Researcher: The target is gluconokinase from Chloropicon roscoffensis: MSIAVVMGVSGSGKSELCRRVVGRVGLGARWIEGDDLHPPENIAKMASGVPLDDRDRQPWLKKINARLHEVKGGASSECPVLVSCSALKESYREKLREGFEEGEVTFVWLHISDEAELQARLTGRSQHFMPASLVRSQLEALETPRGCVRLDATRPKEELAQILISHLSNRL

The starting design is a 63-residue minibinder: MSEVERALEEFIASYERMDRLFEQYAASEDFDDADMDLAFKIRDKIFDESREKLVEAIRRELQ

Predicted complex (target, then binder):
Amino acid sequence: MSIAVVMGVSGSGKSELCRRVVGRVGLGARWIEGDDLHPPENIAKMASGVPLDDRDRQPWLKKINARLHEVKGGASSECPVLVSCSALKESYREKLREGFEEGEVTFVWLHISDEAELQARLTGRSQHFMPASLVRSQLEALETPRGCVRLDATRPKEELAQILISHLSNRL
Amino acid sequence: MSEVERALEEFIASYERMDRLFEQYAASEDFDDADMDLAFKIRDKIFDESREKLVEAIRRELQ
């Protein structure tokens, strides 16, 4: 069983990488989109223009962790389970791996540090101007993970998917 | 004002609302990347819902 948390700043391509990996592996592979697990209260708060705080994020992170334990219990030991979640802070990563043994959860970091490239991706995705301050705050919020699989987010997604599949296969 | 006209105005206004929301997020000291990913998901939902309302209003008008 391989559990991978695909992490990185918004615009790094987390969900697309997860989609390609499960598409290539096929039957038995699972992808959990972390953003789908936000409680309605978080959605309402953001929709009102108020960002979340860490108290708001705790139930969300706990739900992702609980979902990972559920799918581990039901999944084939040969198929990966992927989570897309920014997980920029070590405390978030600790919450996500809670209750797992050392090495059961692999963090896969889609690294991108070029502000202009990231801004271009976010502007294209939003179809609206993305302020440079938002882009910079994402990069500044990142606490560099230790002991992760680091992938260059600027590489072709098919290459990244193959690298990740190979890594997850070797862990078994 | 017709149903189509209202729905069109709401659809157009959704873009201005999202611009304001992202400006508010940028001004906040508490903003986090998890907020950014969720903001995009909220935007997609708002745009999809207003688009669907417009399409339905047009369909009813053409009947």

How does it sit?

Modeller: The structures and binding effects here are all computed, not measured. Two binder helices and their connecting loop meet the target. The first helix lies along target M46, G49, H128 and M130. The loop and second helix bring acidic residues to target K14, R57, K89 and R125, and nonpolar ones to target I43, L122 and L134.

Researcher: Binder D33, opening the second helix, hydrogen-bonds to the backbone of target S10 and touches L88 and Q138. Give me a call on D33P: keep, cut, or indifferent?

Modeller: Keep; predicted binding improves, and this becomes the parent sequence. Proline rests against target S137, Q138 and A141, while binder A34 gains a backbone hydrogen bond to target S86. Proline suits a helix's first turn and may steady it.

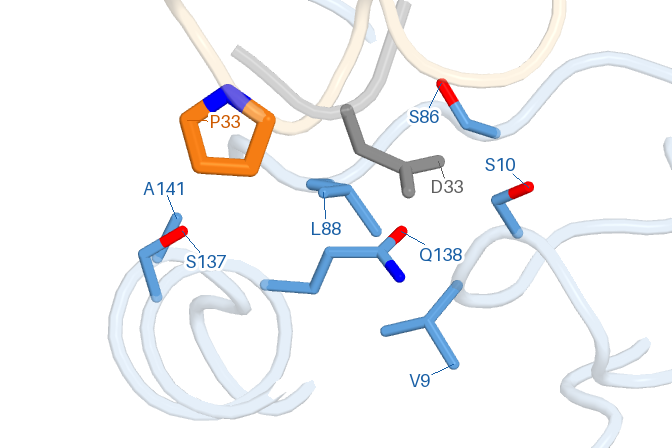
D33P near target S137, Q138 and A141, with the old side chain gray, the new one orange and target residues blue. Throughout, dashed lines are the polar contacts of just the one model drawn; only those that persist from model to model count as bonds in the text.

Researcher: Binder D19 hydrogen-bonds to target H128, and binder L38 touches target H38 and M46. Does D19G with L38M compromise recognition?

Modeller: Yes, predicted recognition is compromised, so the parent stays. Methionine adds target D35 and I43, but glycine loses the hydrogen bond and may loosen the first helix. Either replacement could be responsible.

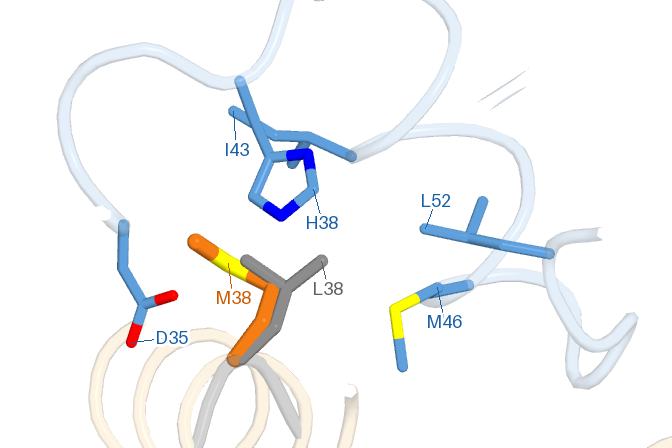
L38M beside target D35, H38, I43 and M46.

Researcher: Binder D32, in the loop, forms salt bridges with target R57 and K89 and a hydrogen bond with Y92. Choose one label for D32Q: beneficial, detrimental, or neutral.

Modeller: Neutral in the prediction, and not adopted. Glutamine retains only contact with target R57. Relieving repulsion from nearby target D54 may offset the lost bonds.

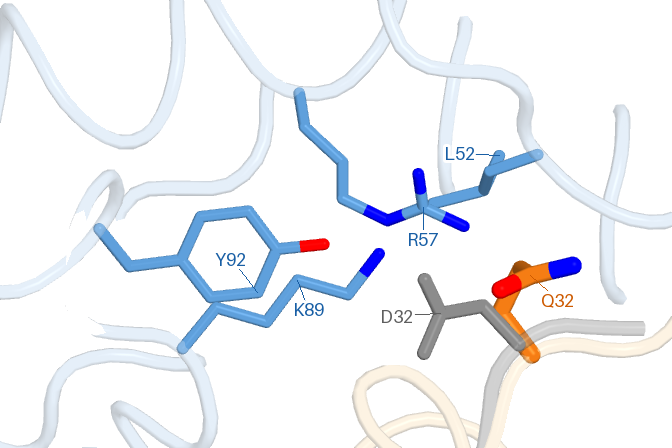
D32Q near target R57, K89 and Y92.

Researcher: Binder Y25 touches target M46 and G49, D30 touches target P51, and A34 sits by target S86 and L88. Do Y25K, D30W and A34K make the binder stickier?

Modeller: No, it is predicted to be less sticky, and all are dropped. K25 has no lasting contact, W30 only grazes the target, and K34 approaches the like-charged target R57. Both lost ring packing and repulsion could contribute.

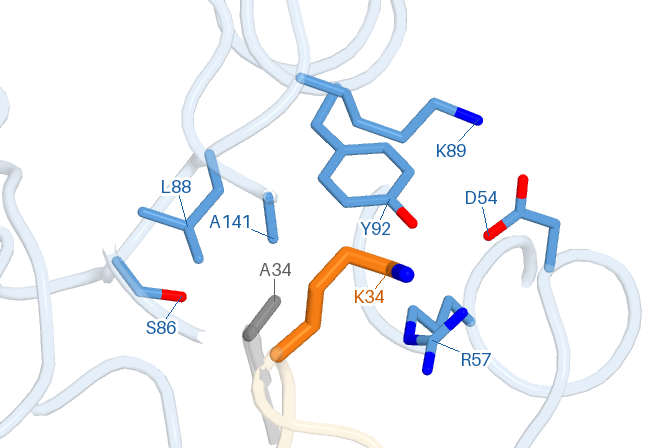
A34K among target R57, L88, K89 and Y92.

Researcher: Binder F22 touches target M130, and F31 touches target P51 and L134. Binder D32 and D35 both pair with target R57. What is your call on F22H, F31I, D32S and D35P?

Modeller: Cut; predicted binding worsens sharply. No reliable bound arrangement emerges, so contacts cannot explain it. Losing two phenyl rings and two acids together may be too much.

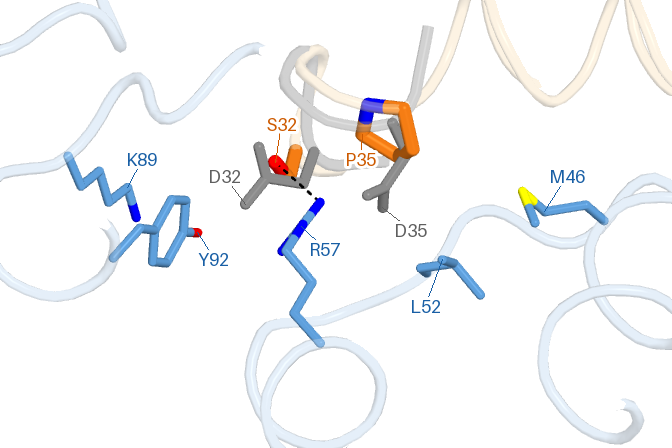
D32S and D35P with target M46, L52, R57 and K89.

Researcher: Binder L21 skims target M46, A47 and G49. F31 meets target P51 and L134, and F40 spans target L122, R125, S126 and M130. Do L21Y, F31R and F40M compromise recognition?

Modeller: Yes, in the prediction, so the parent stands. Y21 gains packing around target G49, but binder Y25 loses its hold on target M46. R31 trades its nonpolar partners for target S137 and a salt bridge to E140, and M40 retains just target L122 and M130. The gains apparently fail to cover the losses.

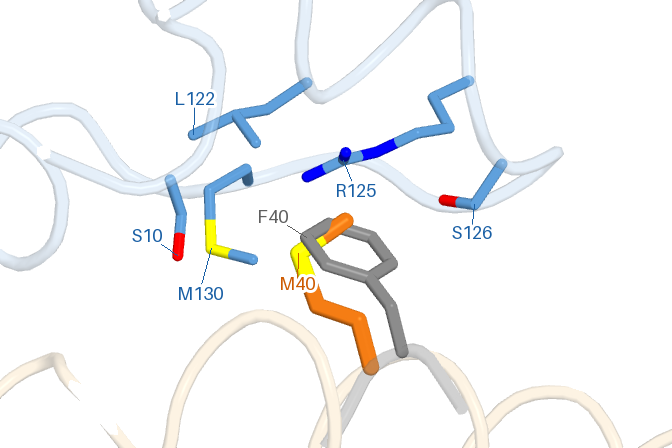
F40M near target L122, R125, S126 and M130.

Researcher: Binder M36 nestles against target S10, L134 and Q138, and K41 pairs with target D36. F22 still meets target M130, and D32 target R57. Which label fits F22V, D32Y, M36K and K41M together?

Modeller: Strongly detrimental, as predicted, and discarded. The binder finds no dependable placement. Charge in a partly nonpolar site and a lost salt bridge are plausible but unseparated causes.

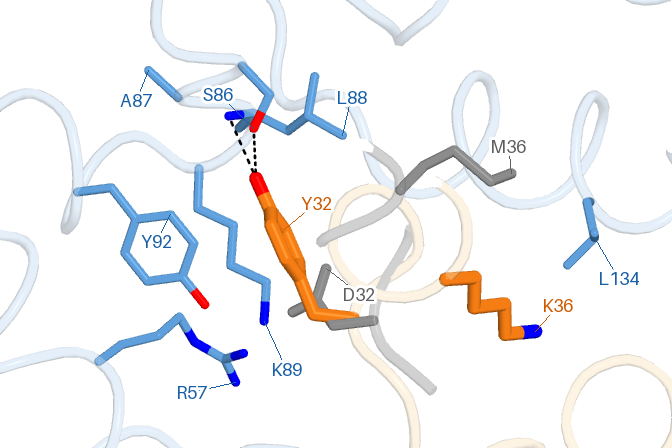
D32Y and M36K with target R57, K89, Y92 and L134.

Researcher: Binder Y15 touches target H128, D35 bridges to target R57, and F40 covers target L122 and M130. Do Y15A, D35N and F40P make it stickier?

Modeller: No, less sticky by prediction, so none is kept. A15 hardly reaches target H128, N35 loses the salt bridge, and P40 touches only target R125. A mid-helix proline probably also distorts the backbone.

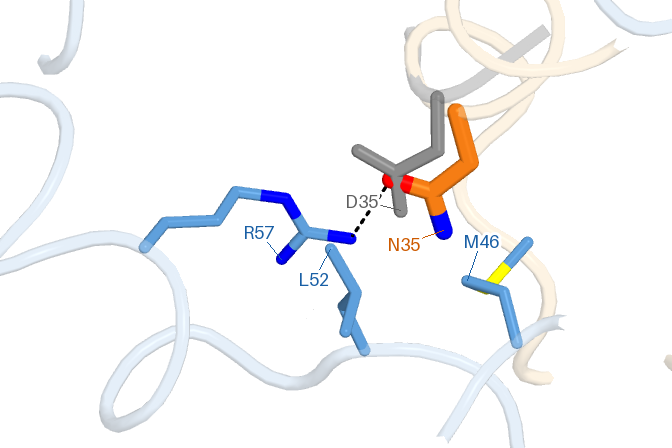
D35N beside target M46, L52 and R57.

Researcher: Back to binder D32 and its bonds to target R57, K89 and Y92. Keep, cut, or indifferent on D32H?

Modeller: Indifferent; predicted binding is flat and aspartate stays. Histidine touches target R57 and K89 without salt bridges. As with glutamine, the charge seems dispensable.

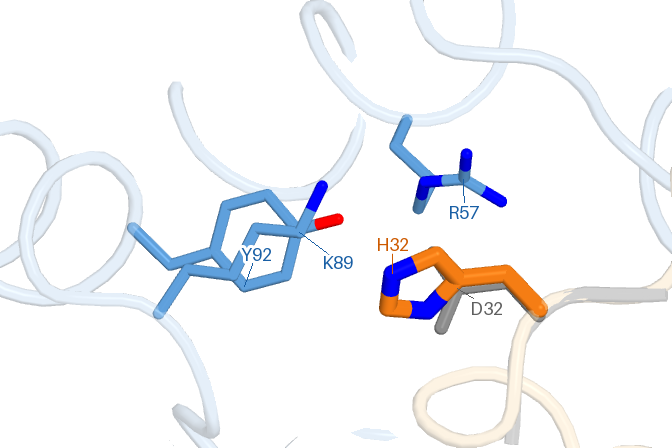
D32H near target R57, K89 and Y92.

Researcher: Binder A34 bonds through its backbone to target S86 and touches L88. Binder L38 meets target H38 and M46. Do A34G and L38F compromise recognition?

Modeller: No, predicted recognition improves, and both enter the parent sequence. Glycine retains the backbone bond. F38 contacts target D35, H38, N42, I43, M46 and L52, and its backbone bonds to target D35. The ring probably fills this hollow better, though glycine may share the credit.

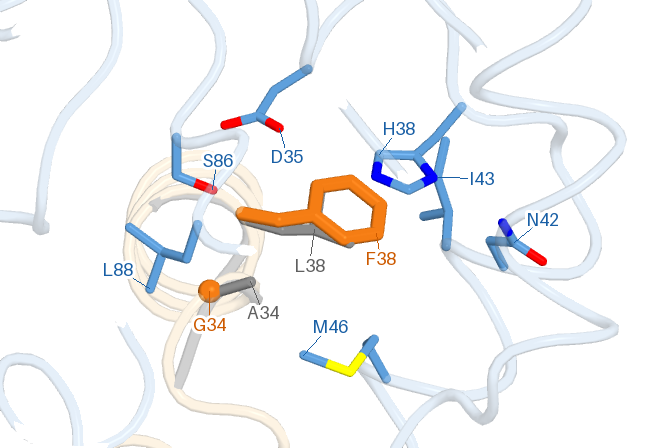
L38F and A34G among target H38, N42, I43, M46 and S86.

Researcher: Binder L21 skims target M46 and G49, M36 touches target S10, L122, L134 and Q138, and F40 spans target L122 to M130. Your label for L21H, M36Q and F40L?

Modeller: Detrimental in the model, leaving the parent unchanged. H21 reaches target S48 and G49, but Q36 retains only target S10, and L40 makes little contact. Thinner nonpolar packing is a likely cost.

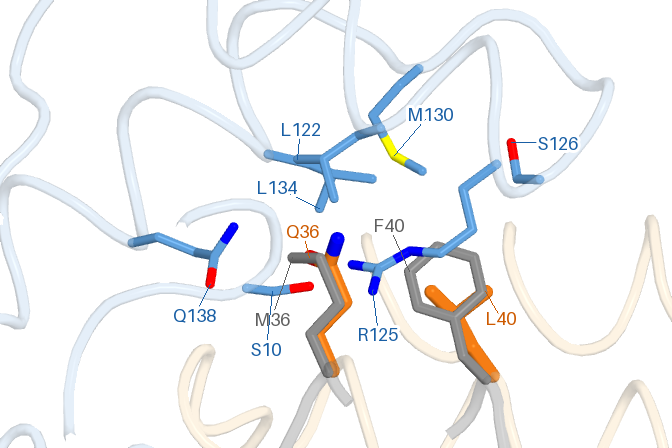
M36Q and F40L near target S10, L122, M130 and L134.

Researcher: Binder L21 still skims the target. Y25 hydrogen-bonds to the backbone of target M46 and touches G49 and P51, while F47 has no stable contact. Do L21N, Y25F and F47W make it stickier?

Modeller: Yes, predicted to be stickier, and all carry forward. N21 hydrogen-bonds to the backbone of target A47. F25 gives up its hydrogen bond but adds target V50, and W47 makes no lasting contact here. This stretch seems to suit a small polar donor beside a ring.

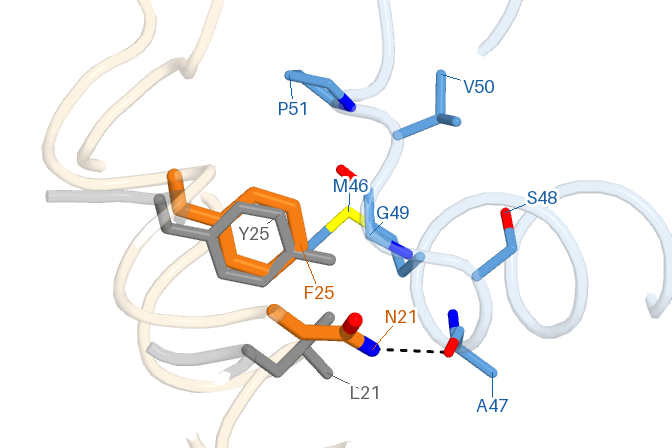
Y25F and L21N along target M46, A47, G49, V50 and P51.

Researcher: Binder M18 brushes target A47, and M36 touches target S10, L134 and Q138. I42 meets target I43, M46 and A47, and R43 meets target S126. Your call on M18N, M36L, I42V and R43A?

Modeller: Keep; computed binding improves, giving a new parent. L36 adds target M130, V42 holds the same partners, and N18 and A43 only graze target H128. Binder N21 gains a bond to the backbone of target G49. Leucine may fit more snugly, but no replacement is isolated.

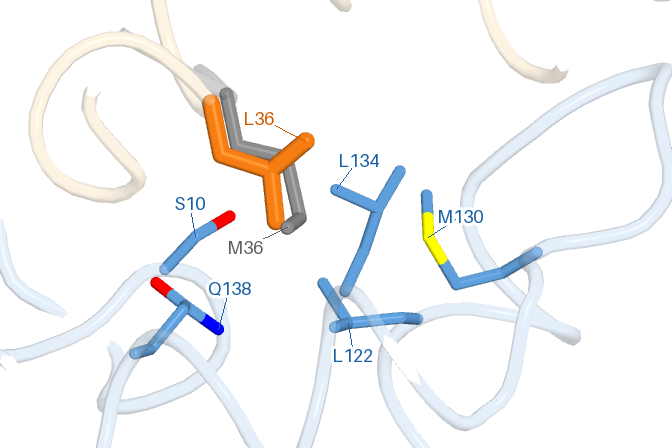
M36L among target S10, M130, L134 and Q138.

Researcher: Binder D19 now only brushes target H128 and F129. Does D19N compromise recognition?

Modeller: No, predicted recognition is unaffected, and the parent stays. Binder N19 and N18 both hydrogen-bond to target H128, perhaps gaining little over bonds to water.

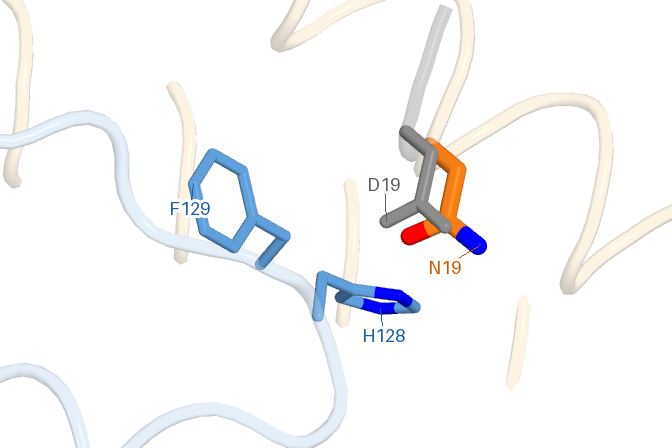
D19N beside target H128 and F129.

Researcher: Binder Q24 lightly contacts target S48 and G49. Is Q24R beneficial, detrimental, or neutral?

Modeller: Neutral by prediction, and not retained. Arginine bonds to the backbone of target S48, but restraining a long, flexible side chain may cancel the gain.

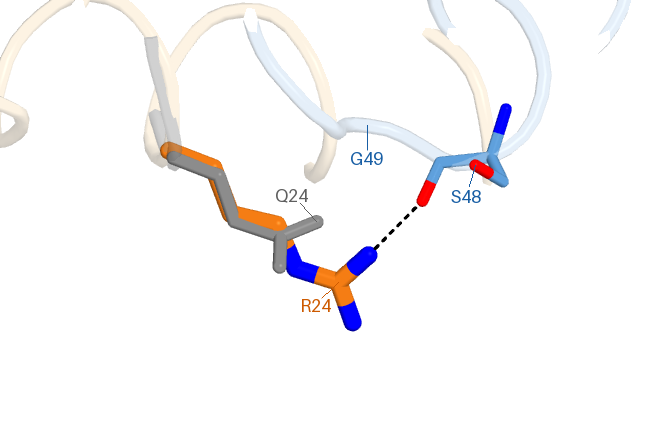
Q24R near target S48 and G49.

Researcher: Binder F40 touches target L122, R125, S126, H128 and M130, while V55 has no steady partner. Do F40L and V55E make it stickier?

Modeller: No, about equally sticky in the prediction, so neither is adopted. L40 retains only target M130, and E55 stays clear. The lost contacts do not explain this tolerance. It hints that L21H or M36Q caused the earlier setback with F40L, although the parent differed.

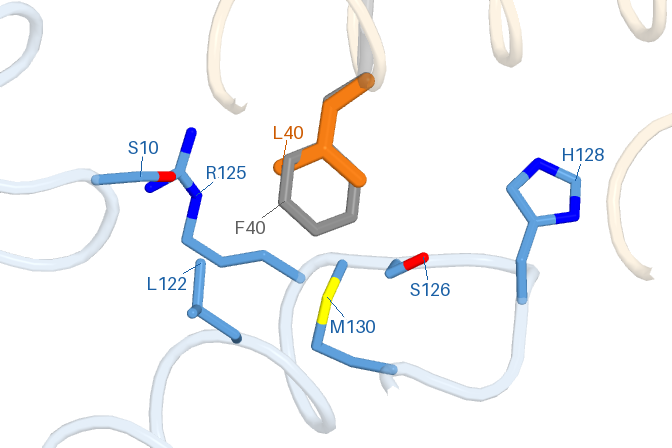
F40L near target L122, R125, H128 and M130.

Researcher: Which candidate is best overall, and what does this target want?

Modeller: The best carries D33P, A34G, L38F, L21N, Y25F, F47W, M18N, M36L, I42V and R43A. It is predicted to bind far better than the start, with a confidently modelled interface: MSEVERALEEFIASYERNDRNFEQFAASEDFDPGDLDFAFKVADKIWDESREKLVEAIRRELQ

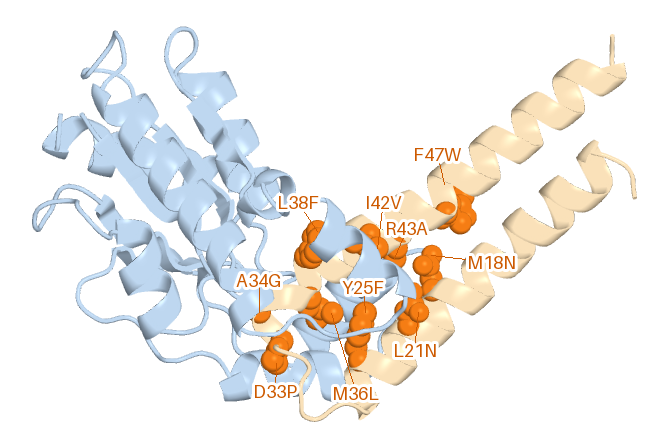
The final complex, with the target pale blue, the binder pale orange and changed side chains as orange spheres.

The predictions favor proline at binder position 33, a small residue at 34, a nonpolar one at 36 against target M130 and L134, and an aromatic at 38 by target H38, I43 and M46. They also favor asparagine at 21 facing target backbone and a ring at 25 over target G49 to P51. Only the proline's benefit is isolated.

Binder F22 and F31 supply nonpolar packing, while D35, D37 and K41 complement the target's charges. These persist in every improved candidate, though none is varied alone. Position 32 accepts glutamine or histidine, 40 can accept leucine, and extra hydrogen bonds from 19 or 24 bring no clear predicted gain. The predictions discourage combinations that put lysine at 34, polar residues at 36 or proline at 40, or that remove the rings at 22, 25 or 31.